# A nanobody against a TlpA disulfide reductase family protein

The starting design is a nanobody (VHH) modelled against a TlpA disulfide reductase family protein from Pseudoteredinibacter.

Target: MKTPTFAACVMSILLFSHSLWSSSLDLSHYRGQVVYLDFWASWCVPCKKSFPWMNQIHKKYADKGLNIIAVSVDDSSEAMNSFLDQHPAQFTVIHDQDKTLSSRYPLIGMPTSFLYDTEGKLVGSYPGYNPKTKEKIETQLNTLLIPKPQ

Starting design: QVQLQESGGGLVQAGGSLRLSCAASGRTSNIYSMGWFRQAPGKEREFVATIFWSGGRTYYTDSVKGRFTISRDNAKNTVYLQMNSLKPDDTAVYYCAAEQDIEDDDGGYTSDSYWGQGTQVTVSS

Predicted complex (target, then binder):
């Protein structure tokens, strides 16, 4: 189960069913880890390039405390899975088919990503995928995840 | 190259309505979303609303949900922001933004952002 323990506070007030579990990302579940939250879709042309790049940063930083969570906003699981067959993900993928998670984020472009530090504080927001945003993200990840002995 | 022109701003009393328009011109092919941001005096620019071409999906910041509606005229590369039940806290310069897929020299695709000049919305109590 991906959902975190504090969903229990919501559980005590609300009658649960899995169909009523909005896939709200609970950042307290990731305390102590840096979270890279990426919103994407199968119709997103730049996502074909960002996925191999996210695999590379996952490989580089996962053992250093990076957690990549890629959220598909596709209407159908068939469209999402067809994309994943061509562009495999080595990181966590969530299908936000009912849009309950994605509706809480300021998505101006696709992909759009958000970077959270180990305390769950938003430290970066990156609409689109281009060399400029890629450079900003990589610099920030290095700062957050690579120890500096001085 | 994409140019964005906002219109429809002005002075309105609390509880009133305004409709903002943003027209895209220039090399508008491969624009895939347009939206609105706003910046109040002394504050950082904040997201308001977005509409994507694919599926007509819309996204709103929480403070405007139920009051603001973003819509698109597919034939004109124009988006609208219908703002109802306006509050003094909605006072800001409203900026239109667009995202466009751009084929790069390395044979891939990236996206670029474009911004309008802004239109002032003032909501008096």
């Amino acid at each position: 189960m991906k959902t975190p323990t504090f969903a229990a506070c919501v559980m005590s007030i609300l009658l649960f069913s899995h169909s009523l579990w909005s896939s709200s990302l609970d950042l307290s579940h990731y305390r102590g880890q840096v979270v890279y939250l990426d919103f994407w879709a199968s119709w997103c042309v730049p996502c074909k390039k960002s996925f191999p790049w996210m695999n590379q940063i996952h490989k580089k930083y996962a053992d250093k405390g990076l957690n990549i969570i890629a959220v598909s906003v596709d209407d159908s699981s068939e469209a999402m899975n067809s994309f994943l067959d061509q562009h495999p993900a080595q990181f966590t993928v969530i299908h936000d088919q009912d849009k309950t998670l994605s509706s809480r984020y300021p998505l101006i472009g696709m992909p759009t990503s958000f970077l959270y530090d180990t305390e769950g504080k938003l430290v970066g927001s990156y609409p689109g995928y281009n060399p400029k945003t890629k450079e900003k993200i990589e610099t920030q990840l290095n700062t957050l995840l690579i120890p500096k002995p001085q | 190259q994409v140019q964005l022109q906002e219109s429809g701003g002005g002075l309105v009393q609390a509880g009133g309505s305004l409709r903002l328009s943003c027209a895209a011109s220039g090399r508008t092919s491969n624009i895939y979303s347009m939206g609105w941001f706003r910046q109040a005096p002394g504050k950082e620019r904040e997201f308001v609303a977005t509409i994507f071409w694919s599926g007509g999906r819309t996204y709103y910041t929480d403070s405007v949900k139920g009051r603001f509606t973003i819509s698109r005229d597919n034939a004109k590369n124009t988006v609208y922001l219908q703002m109802n039940s306006l509050k003094p806290d909605d006072t800001a310069v409203y900026y239109c933004a667009a995202e466009q897929d751009i084929e790069d020299d390395d044979g891939g695709y990236t996206s670029d952002s474009y911004w309008g000049q802004g239109t002032q919305v003032t909501v008096s109590s």

Numbering runs sequentially along each chain, without an antibody scheme. Residues belong to the binder unless marked as the target's. All structures and binding outcomes here are computed, not measured.

The nanobody sits over the target loop from Pro106 to Met110. CDR2 reaches target Trp43 and Asp75, while CDR3 meets target Val45, Pro46, Lys49, Tyr129 and Asn130. Each step mutates the parent, meaning the best design so far, and is compared with it.

## CDR1 and CDR2 against the target's loops

Q: Step 1 is Gly35Phe + Thr50Phe. Gly35 has no steady contact, and Thr50 hydrogen-bonds to the backbone of target Leu107. Is the predicted effect on affinity enhancing, neutral or detrimental?

A: Strongly detrimental, so the parent stays. The model cannot place this variant confidently. Two large rings may crowd the target loop, though neither is tested alone.

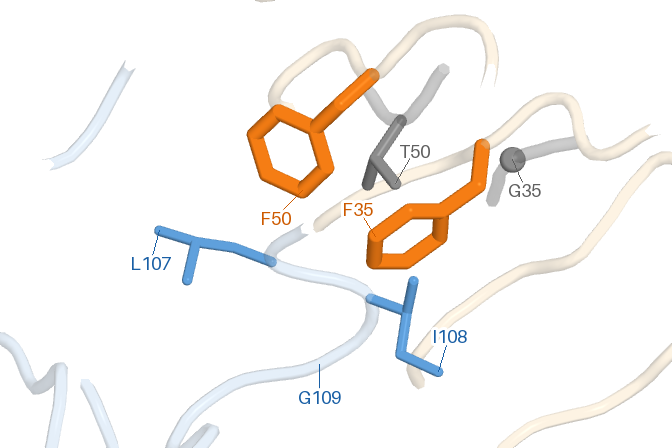
Gly35Phe + Thr50Phe beside target Leu107, Ile108 and Gly109, with old side chains gray, new ones orange and target residues blue. Throughout, dashed lines are the polar contacts of just the one model drawn; the text goes by what most predictions agree on, which may be fewer bonds.

Q: Step 2 is Ser54His, in CDR2, where serine rests against target Trp43. How would you rate it for predicted binding?

A: Highly beneficial, most likely, and the variant becomes the parent. His54 keeps the packing and adds a hydrogen bond to target Trp43. A polar ring probably suits the tryptophan by offering both a flat face and a bonding partner.

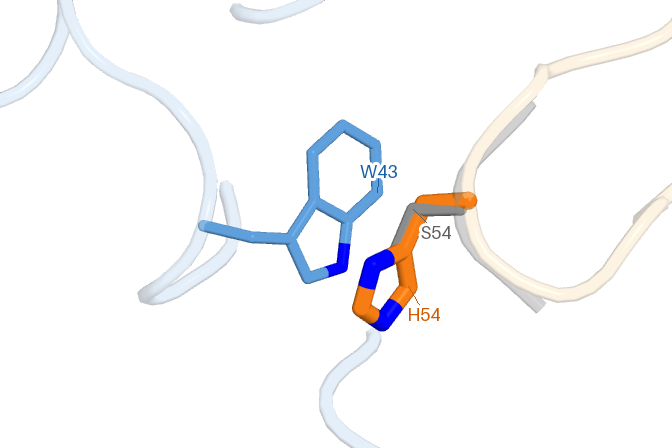
Ser54His beside target Trp43.

## CDR3 and the central contacts

Q: Step 3 is Asp106Glu + Ser113Leu, both in CDR3. Asp106 forms a salt bridge with target Lys49, while Ser113 has no lasting contact. Does the modelled fit improve?

A: Yes, predicted binding improves, and both mutations carry forward. Glu106 holds no steady contact here, but Leu113 packs against target Ile108 and Pro127. Covering those nonpolar side chains plausibly helps, although the pairing leaves the credit unassigned.

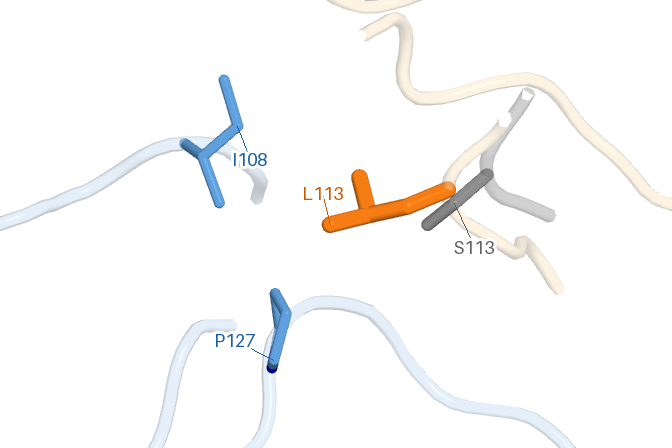
Ser113Leu beside target Ile108 and Pro127.

Q: Step 4 is Phe52Met + Gly108Ala. Phe52 lies against target Trp43, Leu107, Gly109 and Met110, while Gly108 grazes target Lys49. Claim: variant and parent are predicted to bind about equally. True or false?

A: False; the variant is predicted to bind far worse and is dropped. Met52 loses target Trp43, Ala108 still only grazes the lysine, and polar contacts from Thr50 and Arg57 disappear. The aromatic ring may be needed to span this patch, though Ala108 could also contribute.

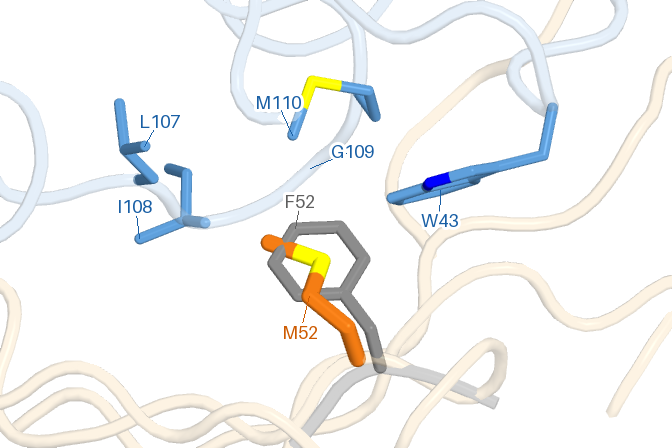
Phe52Met among target Trp43, Leu107, Ile108, Gly109 and Met110.

Q: Step 5 is Thr50His + Tyr59Leu, in CDR2. Thr50 bonds to the backbone of target Leu107 and touches target Ile108. Tyr59 covers target Ser102, Ser103 and Leu107. Is the expected effect enhancing, neutral or detrimental?

A: Severely detrimental, and the parent stands. No reliable pose emerges. As in step 1, a ring at position 50 may be too large, but it is not the only change.

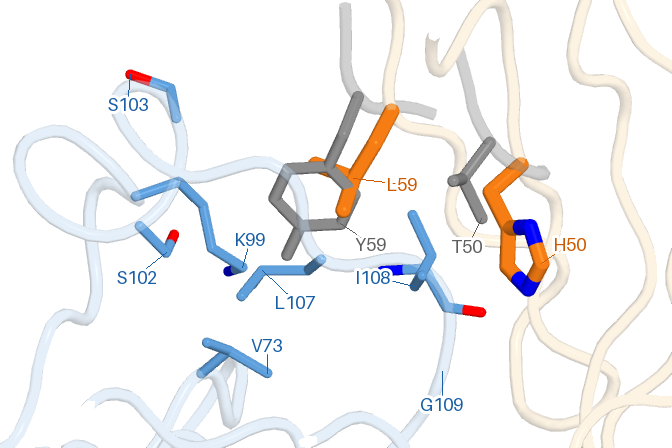
Thr50His + Tyr59Leu near target Ser102, Ser103, Leu107 and Ile108.

Q: Step 6 is Tyr32Leu + Ser111Met. Tyr32, in CDR1, contacts target Val45 and Pro46. Ser111, in CDR3, hydrogen-bonds with the backbone of target Tyr129 and with target Asn130. How does this rate for predicted binding?

A: Very harmful, most likely, so it is discarded. Leu32 keeps only target Pro46, and Met111 loses the bonds to target Tyr129. Serine's small hydroxyl probably suits this close approach, though either mutation could be responsible.

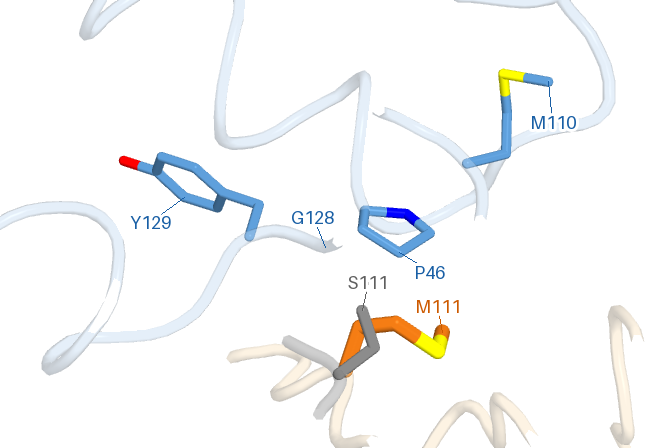
Ser111Met near target Pro46, Met110, Gly128 and Tyr129.

## The CDR2 flank and the CDR3 edge

Q: Step 7 is Arg57Tyr, in CDR2. Arg57 touches target Trp43, forms a salt bridge with target Asp75 and lies near the like charge of target Lys99. Does modelled complementarity improve?

A: No, predicted binding worsens sharply, and the parent is kept. Tyr57 hydrogen-bonds to target Asp75 and packs on target Lys99, giving up the salt bridge and target Trp43. The ring may sit awkwardly beside Tyr59, but the contacts do not settle the cause.

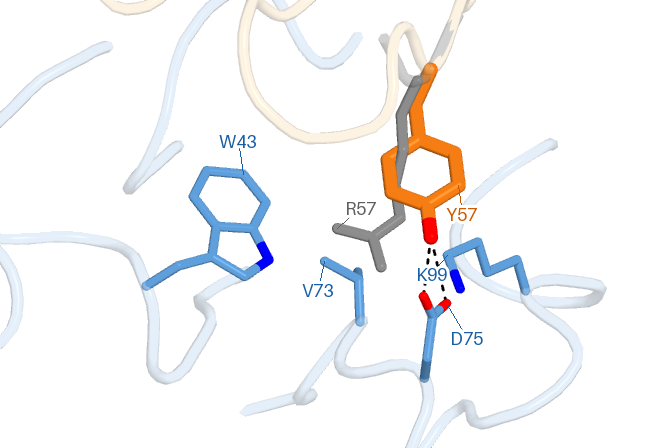
Arg57Tyr among target Trp43, Val73, Asp75 and Lys99.

Q: Step 8 is Gly108Arg + Ser111Gln. Gly108 brushes target Lys49, and Ser111 bonds to target Tyr129 and Asn130. True or false: predicted binding stays about the same?

A: False; it is predicted to be much weaker, and neither mutation is kept. Arg108 finds no steady partner. Gln111 reaches target Pro46 and Met110 and still bonds to target Tyr129, but the backbone-to-backbone bond is gone. A larger residue may disturb that pairing, or arginine may be unwelcome near the lysine.

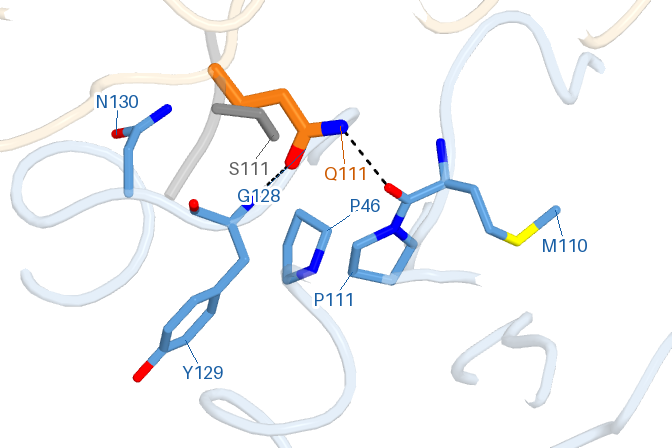
Ser111Gln near target Pro46, Met110, Tyr129 and Asn130.

Q: Step 9 is Tyr59Val, replacing the ring that rests on target Ser102, Ser103 and Leu107. Would you class its predicted effect as enhancing, neutral or detrimental?

A: Neutral, so the parent stays. Val59 only skims target Tyr105. Arg57 trades its salt bridge for a hydrogen bond to target Ser102 and escapes the charge of target Lys99. These changes may roughly cancel.

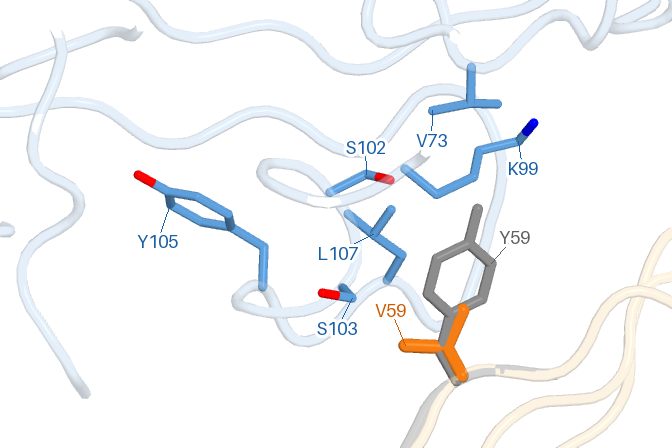
Tyr59Val near target Ser102, Ser103, Tyr105 and Leu107.

Q: Step 10 is Phe52Val + Ser111Thr. Phe52 spans target Trp43 and the central loop, while Ser111 bonds to target Tyr129 and Asn130. What rating does predicted binding get?

A: Very harmful, most likely, and the pair is set aside. The modelled placement is too uncertain to read. Valine may leave a gap and threonine may crowd the backbone, but their effects cannot be separated.

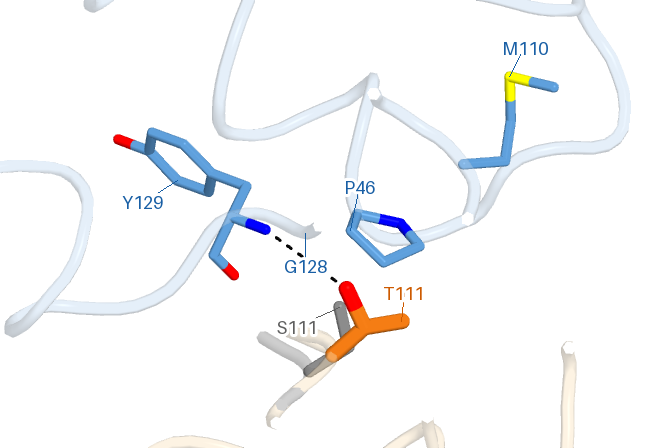
Ser111Thr near target Pro46, Met110, Gly128 and Tyr129.

Q: Step 11 is Met34Asp + Arg57Trp. Met34, in CDR1, makes no steady contact, while Arg57 meets target Trp43 and Asp75, near target Lys99. Is the modelled fit better?

A: No, predicted binding is far worse, and the parent remains. Trp57 packs against target Trp43, Val73, Asp75 and Lys99, with no salt bridge. Another ring beside Tyr59 may fit poorly. Asp34 has no target partner and may put a charge into the nanobody's core.

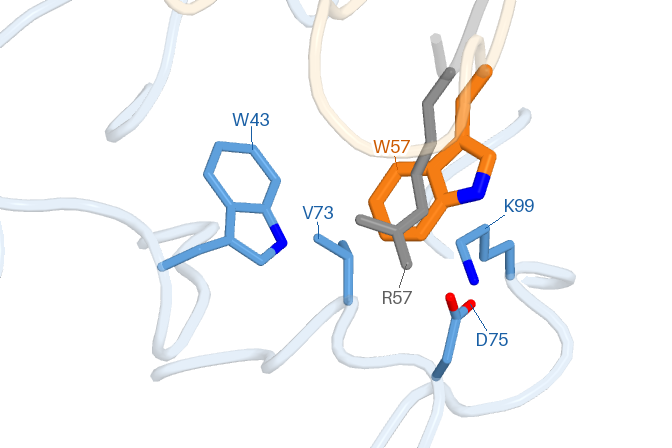
Arg57Trp among target Trp43, Val73, Asp75 and Lys99.

## Around target Ile108 and along CDR2

Q: Step 12 is Leu113Phe, where leucine contacts target Ile108 and Pro127. Claim: the two designs are expected to bind about equally. True or false?

A: False; the variant is expected to bind worse, so leucine stays. Phe113 keeps both contacts and adds target Gly109, but Thr50 loses its bond to target Leu107. The bigger ring may nudge the loop out of position.

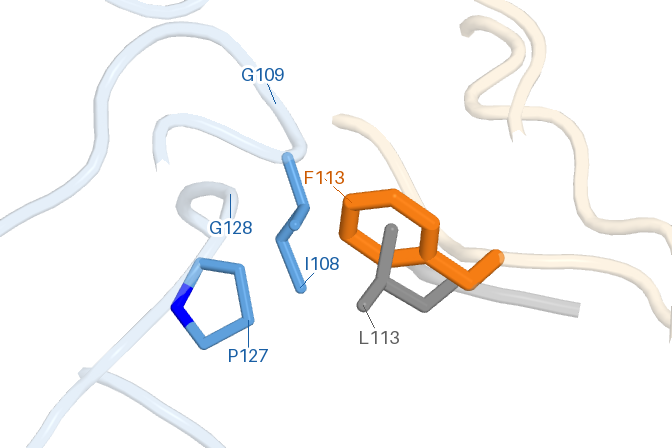
Leu113Phe beside target Ile108, Gly109, Pro127 and Gly128.

Q: Step 13 is Thr50Lys + His54Trp. Thr50 meets target Leu107 and Ile108, and His54 lies against target Trp43. Is the predicted effect enhancing, neutral or detrimental?

A: Strongly detrimental, leaving the parent in place. The model finds no dependable pose. A long, charged lysine probably fits poorly against this nonpolar loop, and tryptophan's own effect is unknown.

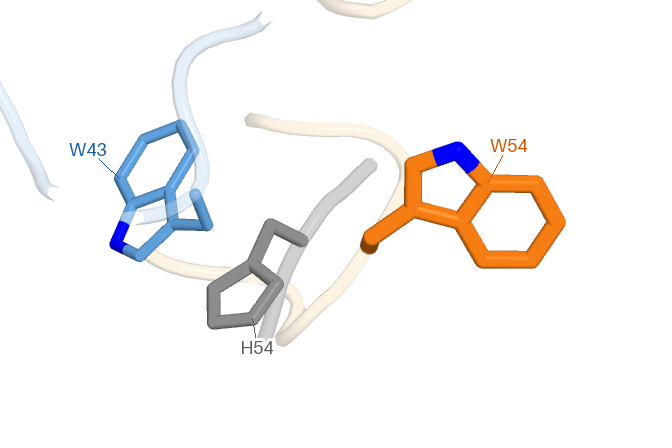
His54Trp beside target Trp43, with the variant laid onto the parent's pose.

Q: Step 14 is Arg57Tyr + Tyr59Val. Arg57 contacts target Trp43 and Asp75, near target Lys99, and Tyr59 covers target Ser102, Ser103 and Leu107. How would you rate the pair for predicted binding?

A: Beneficial, most likely, and this becomes the parent. Tyr57 packs against target Val73 and Lys99 and hydrogen-bonds to target Ser102, while Val59 touches target Ser103. Glu99 also gains a bond to the backbone of target Gly128. Alone, these mutations were predicted to be very harmful and neutral, respectively, which suggests that valine frees room for the ring at 57.

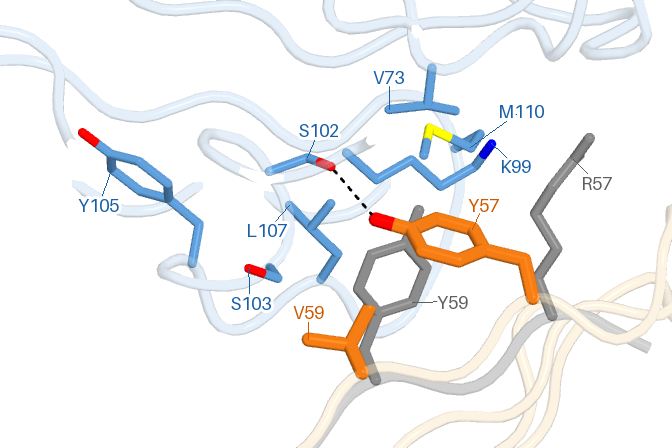
Arg57Tyr + Tyr59Val near target Val73, Lys99, Ser102 and Ser103.

Q: Step 15 is Gly35His, where glycine just brushes target Ile108. Does modelled complementarity improve?

A: No, predicted binding falls steeply, and the parent is retained. The variant cannot be placed with confidence. Together with step 1, this suggests that glycine leaves space the target's Ile108 needs.

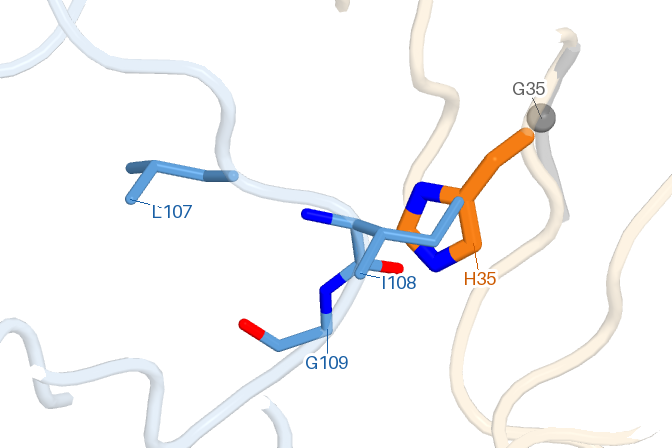
Gly35His beside target Leu107, Ile108 and Gly109, with the variant laid onto the parent's pose.

## What this target wants

The best design comes from step 14 and carries Ser54His + Arg57Tyr + Tyr59Val + Asp106Glu + Ser113Leu. Its modelled interface is confident, and it is predicted to bind far better than the start.

Final design: QVQLQESGGGLVQAGGSLRLSCAASGRTSNIYSMGWFRQAPGKEREFVATIFWHGGYTVYTDSVKGRFTISRDNAKNTVYLQMNSLKPDDTAVYYCAAEQDIEDDEGGYTSDLYWGQGTQVTVSS

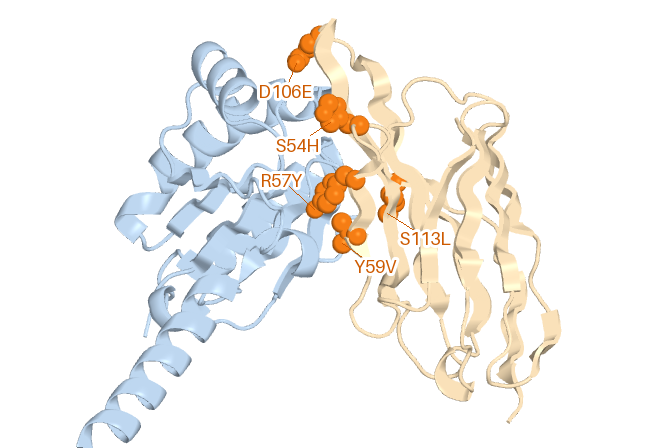
The final complex, with the target pale blue, the binder pale orange and the side chains that differ from the start as orange spheres.

The predictions favor a close, mostly nonpolar fit around the target's central loop. Phe37, Phe47 and Leu113 supply packing, Ser33, Thr50 and Glu99 bond to its backbone, and Gly35 appears to leave room. At target Trp43, they favor the rings of Phe52 and His54. On the flank, they favor Tyr57 paired with a small Val59. In CDR3, Ser111 holds the backbone of target Tyr129, and acidic Asp104 and Glu106 meet target Lys49.

The predictions argue against bulk at 35, phenylalanine in place of Leu113, and an aromatic 57 beside Tyr59. Replacing Thr50, Phe52 or Ser111 also looks risky, although each was only ever changed alongside another mutation.